# Designing a minibinder for a putative pyridoxamine 5'-phosphate oxidase domain

The target was a pyridoxamine 5'-phosphate oxidase putative domain-containing protein from Actinomycetota, possibly just one of its domains.

Target sequence: MSVRIDPTQVAGAVARRPFAYVITVSSDDGPHVRAVVAQWLGESFVARVGRRTTNNVEETGTATIVWPPLSVGERRHEYDDHTVIADCSAKCRDNGDSHELTAKPKGAVWHRPAK

Starting binder: DIDYSSFEFDGQEVDDGDLFSVSIILIRKVLYLSIEVNGNIFDVFFKKNKDGKIVYQFFGNDKDKKLSKKQERTVRKILEIIKDEIKKFGFKIN

Folding the sequences together gives this model.
């Protein structure tokens, strides 16, 4: 069962989540999953990514970010056992030696696990 | 809008009587499994590459994103227990 998160509140919702997965798709290479540390800056998540993610984002302008639930010992609040899934508009830039993803949430949910 | 299907297992045993639960979520043609056992979260992603071959990746609950050999063995046993459900989403193990 999924509970909607206002896009402007996603940063607060995931503030205690230490890492996430960036999922991107393309017509040529199929879907790609990359683990990242996503940092909130202004209105977007920023993360270091590789060539596959960059190519997919350049093609589609989108990315999905998935934050796993917190481990049981780290849970303190009601939604800490939920997965957070955010659909984002996205762009990447090449700053010489690195690829940087910028992803702005457009929709997000708390996904409830089985009890 | 986020459009995905999910299925959940809870309370099944693996190894020395440890209970596990799993959420199975299909996200943009990637099958995401969030596996909880002994208070730890393990993530498994299934996808089909361009050739239609099914591949999958394991991620652990640590920041180095590696499972120990024991953890990977436990996760693979859990995957075997739920393999019929994975197959219903069009994916398979091995």
């Amino acid at each position: 069962m999924s509970v909607r998160i206002d896009p402007t509140q996603v940063a607060g919702a995931v503030a205690r989540r230490p890492f996430a997965y960036v999922i991107t798709v393309s017509s040529d290479d199929g879907p790609h999953v990359r683990a990242v540390v996503a940092q909130w800056l202004g209105e977007s998540f920023v993360a270091r990514v590789g060539r596959r993610t960059t190519n997919n984002v350049e093609e589609t302008g989108t990315a999905t970010i998935v934050w796993p639930p917190l481990s049981v010992g780290e849970r303190r609040h009601e939604y800490d056992d939920h997965t957070v899934i955010a659909d984002c508009s996205a762009k990447c830039r090449d700053n010489g030696d690195s690829h940087e993803l910028t992803a702005k949430p457009k929709g997000a949910v708390w996904h409830r696990p089985a009890k | 809008d986020i459009d995905y299907s999910s299925f959940e297992f809870d309370g099944q045993e693996v190894d020395d009587g440890d209970l596990f639960s799993v959420s199975i979520i299909l996200i943009r043609k990637v099958l995401y499994l969030s596996i909880e056992v002994n208070g730890n979260i393990f993530d498994v992603f299934f996808k089909k590459n361009k050739d239609g071959k099914i591949v999958y990746q394991f991620f652990g609950n640590d920041k180095d994103k590696k499972l120990s050999k024991k953890q990977e063995r436990t996760v693979r046993k859990i995957l075997e227990i739920i393999k019929d459900e994975i197959k219903k989403f069009g994916f398979k193990i091995n």

Every structure and effect described here came from computational prediction, not measurement.

## The binder's central strands

Variant 1 changed phenylalanine 45 to histidine and phenylalanine 59 to tyrosine, and probably bound far less tightly than the starting baseline in the prediction. Both original rings had rested on the target's Tyr21, with binder Phe45 also reaching Val33 and Phe59 reaching Ala35. Added polarity may have suited this surface poorly, but no reliable pose emerged.

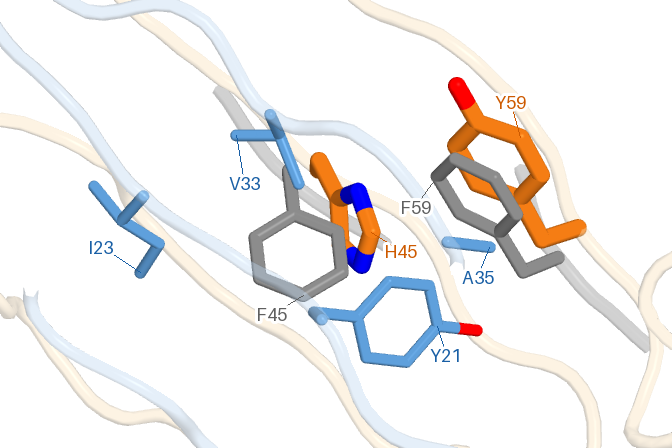
Phenylalanine 45 to histidine and phenylalanine 59 to tyrosine near Tyr21, Val33 and Ala35, with old side chains gray, new ones orange and target residues blue. Each close-up shows one of several predicted models, with close polar atoms joined by dashes; some don't hold up in repeat predictions, and the text doesn't count them.

With isoleucine 41 to valine, lysine 47 to proline and lysine 50 to serine, predicted binding came out about equal to the baseline. The shorter valine only grazed the target's Pro69. The proline still touched target Pro31 but lost the lysine's hydrogen bond to its backbone, along with a positive charge near target Arg52. These effects may have cancelled, and the baseline stood.

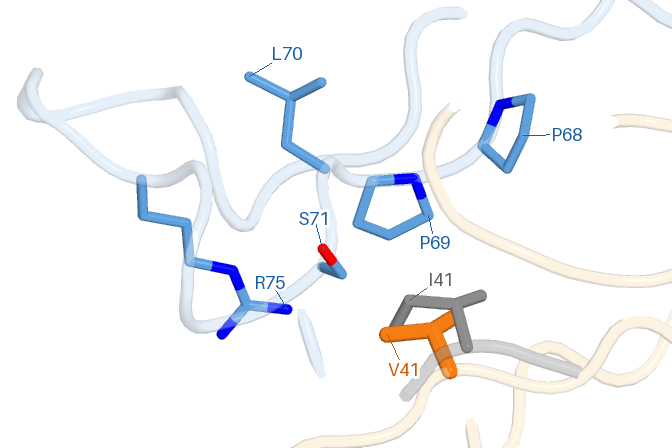
Isoleucine 41 to valine beside the target's Pro69, Leu70 and Ser71.

The prediction for isoleucine 25 to phenylalanine, valine 30 to arginine and glutamine 57 to glutamate was a large loss. Binder Ile25 had lain against target Ile85 and His111, and Val30 against target Ile23, Pro31 and Val33. Bulk or charge may have disrupted this packing, though the variant gave no dependable pose.

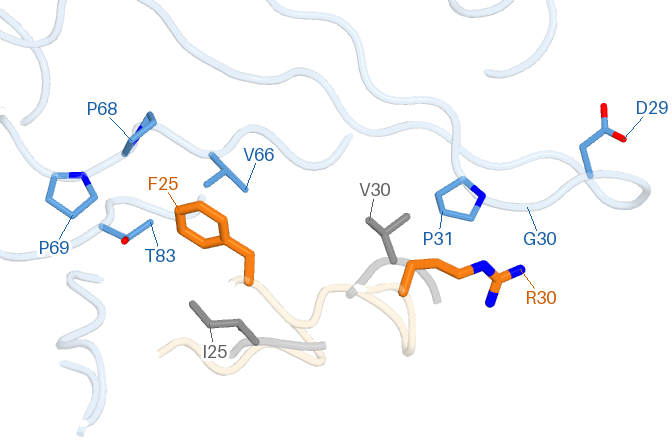
Isoleucine 25 to phenylalanine and valine 30 to arginine, with target Pro31, Val66 and Thr83.

Glutamate 36 to aspartate with aspartate 43 to phenylalanine impaired predicted binding. Shortening residue 36 cost a salt bridge to target Arg75 and most of the contact with Val72. The new ring at 43 still met target Tyr21 and Pro68 but could not hydrogen-bond to the tyrosine. Either replacement could have been responsible.

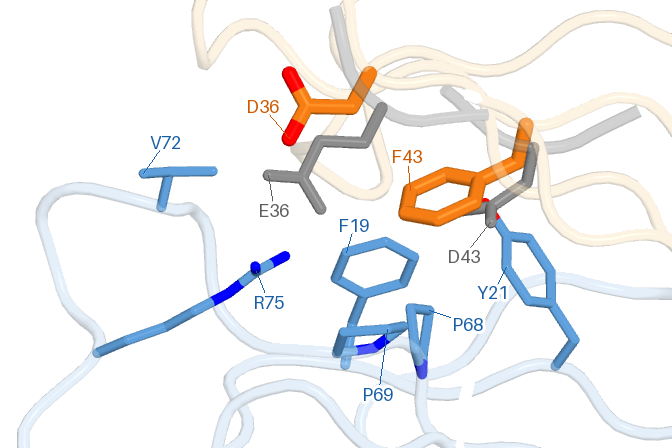
Aspartate 43 to phenylalanine and glutamate 36 to aspartate, with target Tyr21, Pro68, Val72 and Arg75.

Serine 6 to glutamine, valine 30 to tryptophan and tyrosine 32 to valine were predicted to leave the binder holding far less tightly. No trustworthy pose resulted. Tryptophan may have overfilled the valine's site, while shrinking residue 32 removed the ring that had covered target Val66.

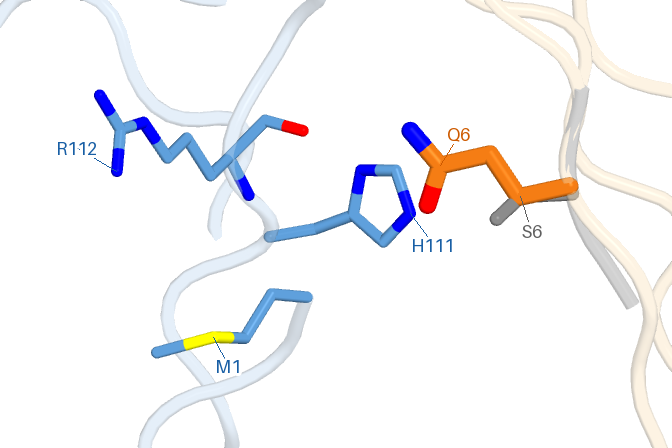
Serine 6 to glutamine near target Met1, His111 and Arg112, with the variant laid onto the earlier pose.

With aspartate 1 to glutamate, valine 30 to threonine and phenylalanine 59 to proline, modelled binding was weaker than the baseline. Threonine, valine-shaped but polar, only brushed target Ile23, Pro31 and Val33. Proline, a poor fit for most strands, gave up nearly all the packing on target Tyr21 and Ala35. Lost hydrophobic contact was the likely cause.

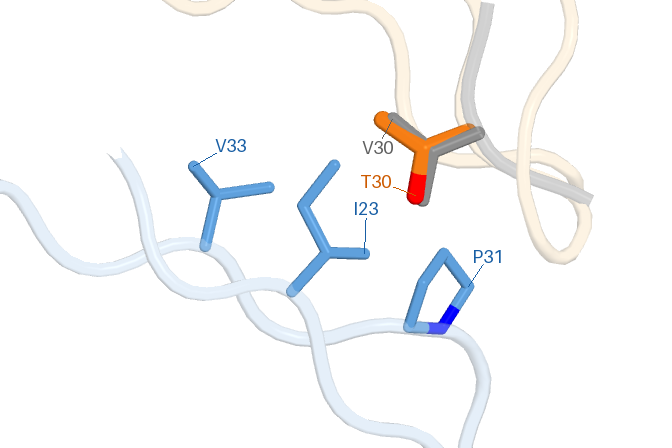
Valine 30 to threonine beside target Ile23, Pro31 and Val33.

## Around the target's Asp87, His111 and Pro31

The prediction for phenylalanine 7 to lysine and arginine 28 to lysine was a gain, and this variant became the baseline. Binder Phe7 had made no consistent contact, and its successor only skimmed the target's tail. Lys28 kept the salt bridge to target Asp87 but lost contact with Val25 and Thr64. Meanwhile, binder Asp3 gained hydrogen bonds to target Ser2 and His111, so the benefit may have been indirect.

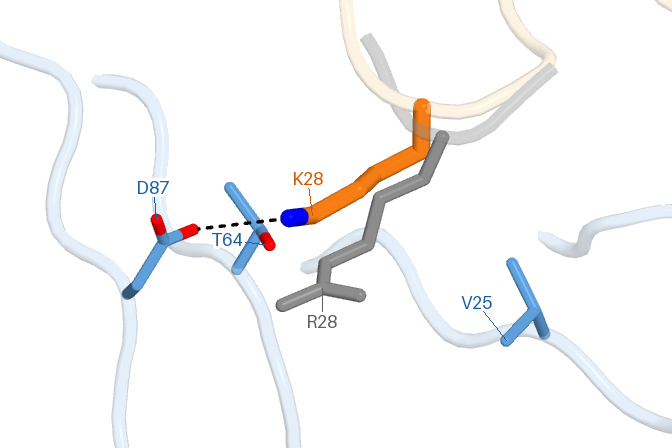
Arginine 28 to lysine with target Val25, Thr64 and Asp87.

Serine 6 to glutamate with lysine 48 to phenylalanine greatly impaired predicted binding. The glutamate preserved the hydrogen bond to target His111 but lost Pro113, while residue 48 remained marginal. Binder Asp3 also lost its new hydrogen bonds, perhaps disturbed by the added acid nearby. These contacts only partly explained so large a drop.

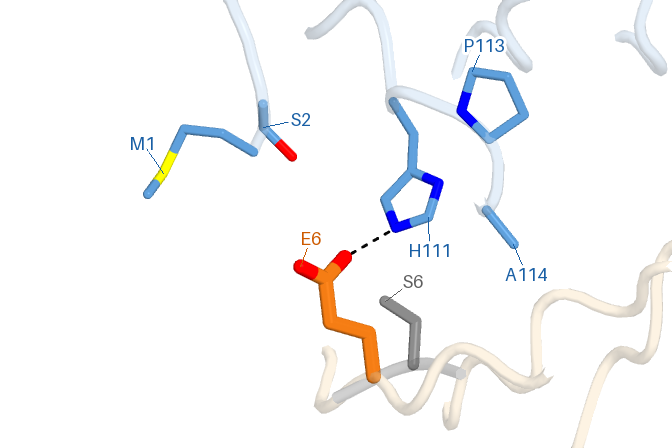
Serine 6 to glutamate near target Ser2, His111 and Pro113.

Isoleucine 41 to leucine, phenylalanine 46 to leucine and lysine 47 to arginine were expected to tighten binding, and all entered the baseline. Residue 41 still touched target Ser71, residue 46 stayed off the interface, and arginine kept the hydrogen bond to target Pro31's backbone despite nearby Arg52. Gains arose elsewhere, including a hydrogen bond from binder Gln57 to target Val33's backbone, and could not be assigned to one replacement.

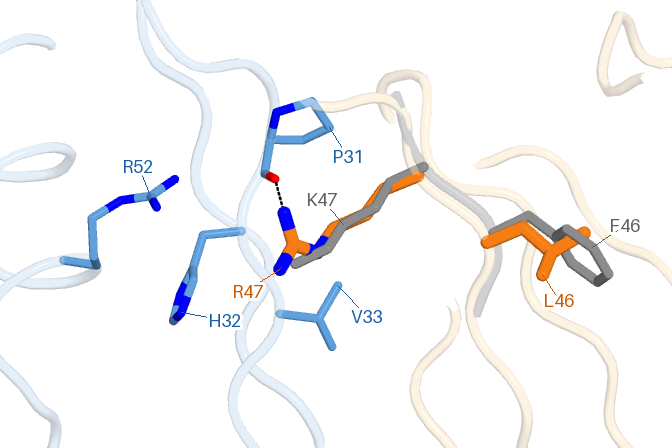
Lysine 47 to arginine and phenylalanine 46 to leucine, with target Pro31, Val33 and Arg52.

With aspartate 43 to tyrosine and arginine 47 to threonine, predicted binding came out weaker. The ring reached target Phe19, but the hydrogen bonds to target Tyr21 and Pro31 disappeared, as did binder Asp3's hold on Ser2. The extra packing apparently did not compensate.

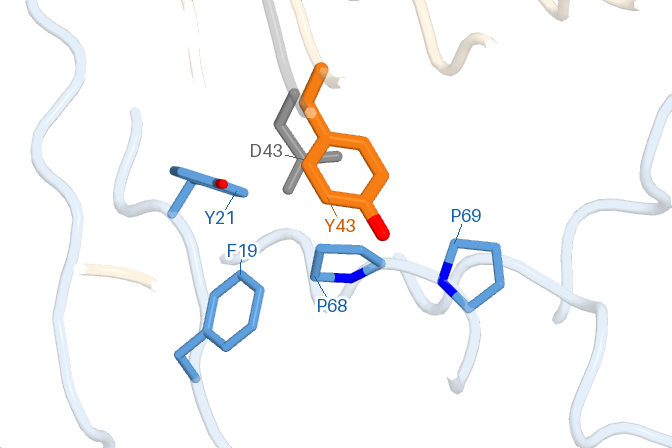
Aspartate 43 to tyrosine beside target Phe19, Tyr21 and Pro68.

## The hydrophobic surface and its rim

The prediction for lysine 29 to glutamate, tyrosine 32 to glutamate and glutamate 36 to asparagine was a loss. Residue 29 remained peripheral, while residues 32 and 36 largely withdrew from target Val66 and Val72. A carboxylate was presumably a poor substitute for a ring against valine.

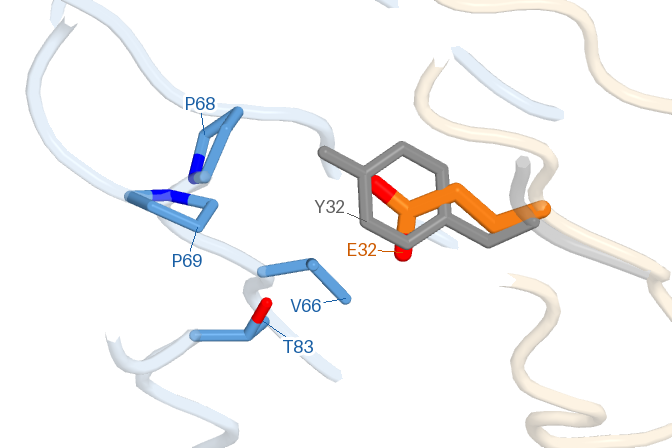
Tyrosine 32 to glutamate near target Val66, Pro68 and Thr83.

Serine 34 to alanine, phenylalanine 59 to tyrosine and asparagine 61 to leucine did not appreciably move predicted binding and were not kept. Residues 34 and 61 stayed at the fringe, and tyrosine reproduced the packing on target Tyr21 and Ala35. This tolerance suggested that histidine 45 had been the greater problem in variant 1.

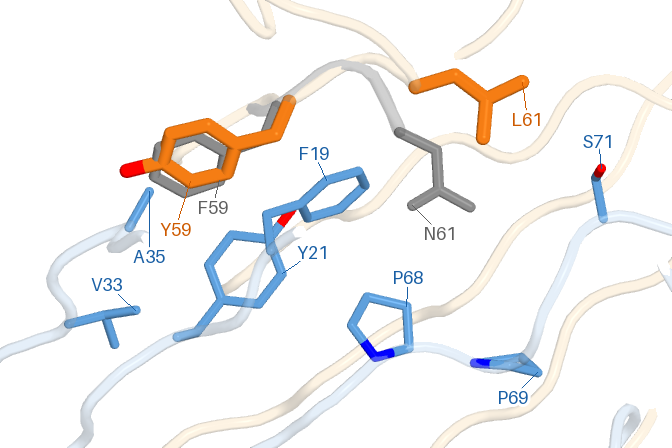
Phenylalanine 59 to tyrosine and asparagine 61 to leucine, with target Phe19, Tyr21 and Ala35.

Isoleucine 2 to phenylalanine, aspartate 3 to methionine and tyrosine 4 to phenylalanine were predicted to leave binding about as tight, so the baseline remained. Binder Phe2 spread over target Asp87 and Gly107 through Val109, and Phe4 retained target Ile85, Val109 and His111. Methionine, however, lost the aspartate's hydrogen bonds, possibly offsetting the broader packing.

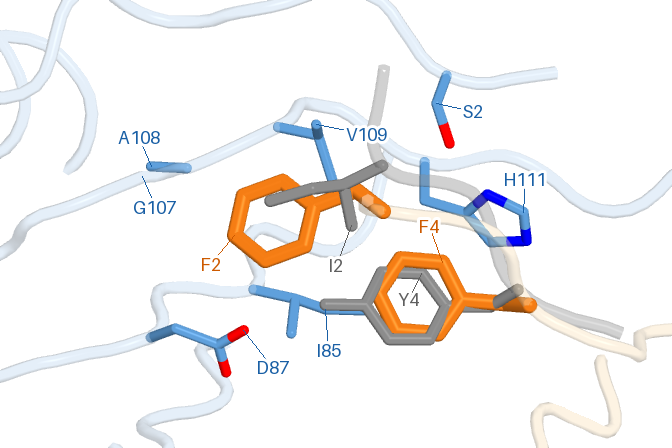
Isoleucine 2 to phenylalanine and tyrosine 4 to phenylalanine, with target Ile85, Val109 and His111.

With lysine 28 to methionine, aspartate 43 to glutamate and arginine 47 to aspartate, computed binding fell below the baseline. Methionine traded the salt bridge to target Asp87 for packing on Ile23, Val25 and Thr64. Hydrogen bonds to target Tyr21 and Pro31 vanished, and binder Phe58 took over Phe59's contacts, suggesting that the strand had slipped.

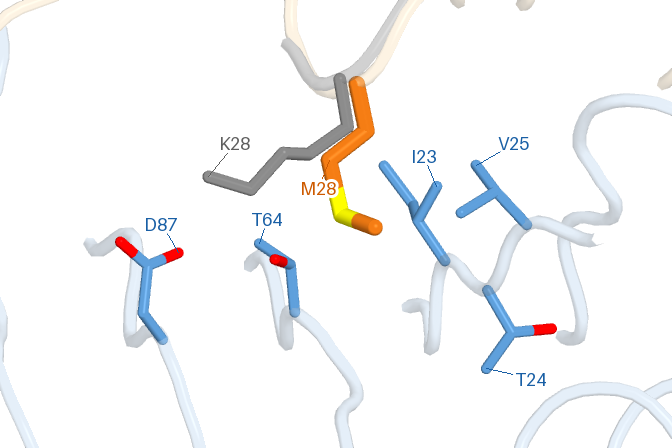
Lysine 28 to methionine among target Ile23, Val25, Thr64 and Asp87.

The prediction for glutamate 8 to asparagine, tyrosine 32 to arginine, arginine 47 to asparagine and phenylalanine 59 to tyrosine was a large loss. Residue 8 forfeited a salt bridge to target Arg112, and residue 47 its hydrogen bond to Pro31. Binder Arg32 hydrogen-bonded to target Thr83 but left Val66, while Tyr59 packed as before. Several losses probably accumulated.

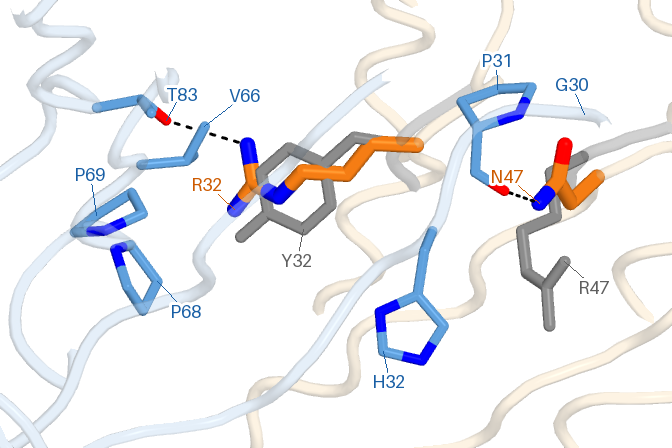
Tyrosine 32 to arginine and arginine 47 to asparagine, with target Pro31, Val66 and Thr83.

## Around the target's Phe19, Tyr21 and Ala35

Isoleucine 24 to threonine, lysine 29 to arginine, phenylalanine 45 to proline and lysine 63 to arginine sharply impaired predicted binding. The pose shifted, and residue 63 left target Val37, although Arg29 found the backbone of target Ser26. Binder Pro45 still touched target Tyr21 and Val33, but lacking a backbone NH, it may have distorted its strand.

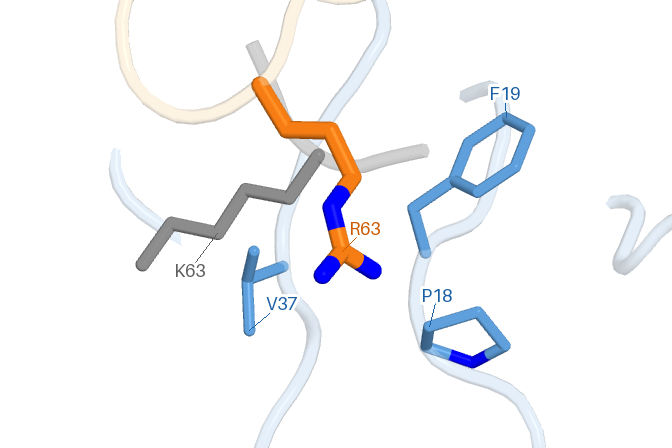
Lysine 63 to arginine near target Pro18, Phe19 and Val37.

Serine 23 to glutamine, aspartate 43 to phenylalanine, glycine 60 to threonine and lysine 63 to leucine were predicted to tighten binding, giving a new baseline. The longer glutamine added a hydrogen bond to target Asp81's backbone, while threonine remained marginal. Binder Phe43 gave up the hydrogen bond to target Tyr21 but covered Phe19, Tyr21 and Pro68, and Leu63 moved from target Val37 to Phe19. Since phenylalanine 43 had also appeared in the weaker variant 4, its value may have depended on the accompanying residues.

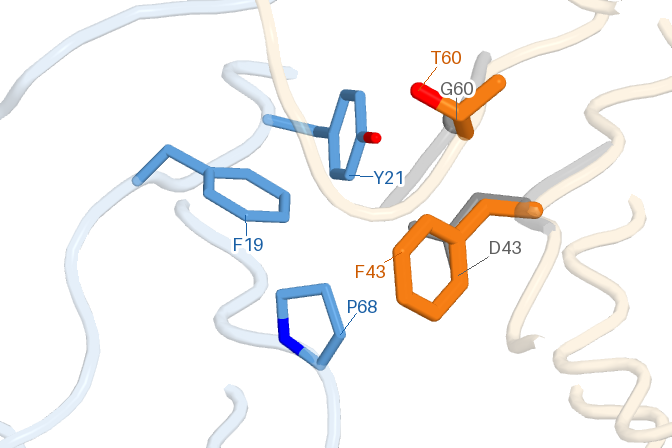
Aspartate 43 to phenylalanine and glycine 60 to threonine beside target Phe19, Tyr21 and Pro68.

With lysine 7 to methionine, lysine 28 to glutamate, glutamate 36 to proline and phenylalanine 59 to glutamine, predicted binding came out far weaker. The binder adopted a different pose, losing target Asp87 and Val72, while Gln59 hydrogen-bonded to target Ala35's backbone but left Tyr21. Repulsion between binder Glu28 and target Asp87 may have contributed, as may the strand proline.

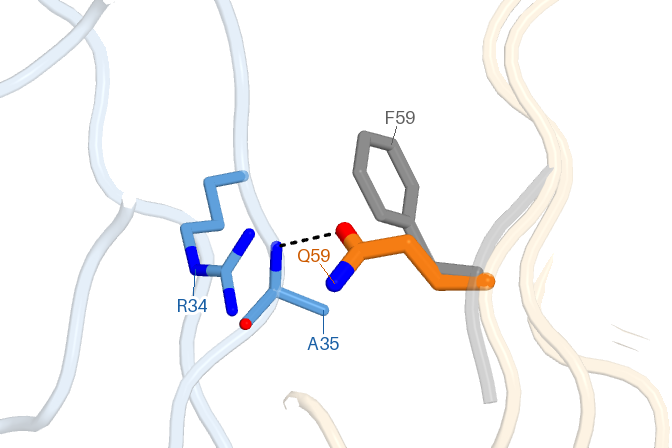
Phenylalanine 59 to glutamine near target Arg34 and Ala35, with the old binder laid onto the new pose.

## What the predictions favored

Variant 17 was the best overall, combining its replacements with those of variants 7 and 9. Its interface was confidently modelled, and its predicted binding far exceeded that of the start.

Final binder: DIDYSSKEFDGQEVDDGDLFSVQIILIKKVLYLSIEVNGNLFFVFLRKNKDGKIVYQFFTNDLDKKLSKKQERTVRKILEIIKDEIKKFGFKIN

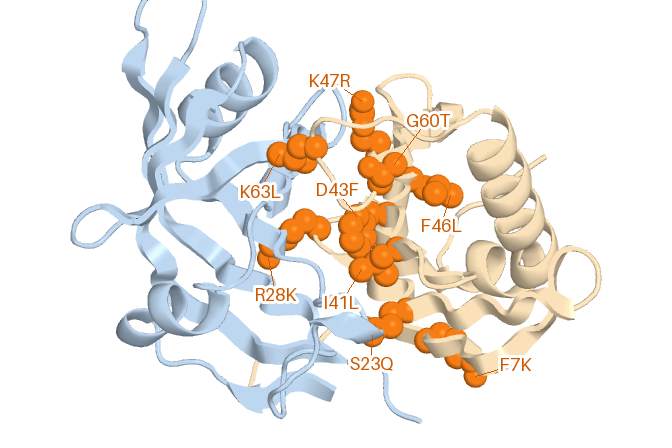
The final complex, with the target pale blue, the binder pale orange and side chains differing from the start as orange spheres.

Because replacements came in groups, each preference was an inference. The predictions favored hydrophobic coverage: binder Val30 on target Ile23, Pro31 and Val33; isoleucines 25 and 27 toward target His111 and Ile85; Tyr32 over target Val66; and aromatic rings at 4, 45 and 59, the latter two against target Tyr21. Binder Phe43 and Leu63 extended this coverage to target Phe19 in the best combination.

At the edges, they favored a positive residue at binder position 28 facing target Asp87, glutamate at 8 for Arg112 and at 36 for Val72, and serine at 6 beside His111. Gln23, Arg47 and Gln57 supplied hydrogen bonds to the target's backbone, although the one from position 47 was not always needed.

They disfavored bulky or polar residues at binder position 30, removal of the rings at 32, 45 or 59, an acid at 28, and strand prolines at 36, 45 or 59.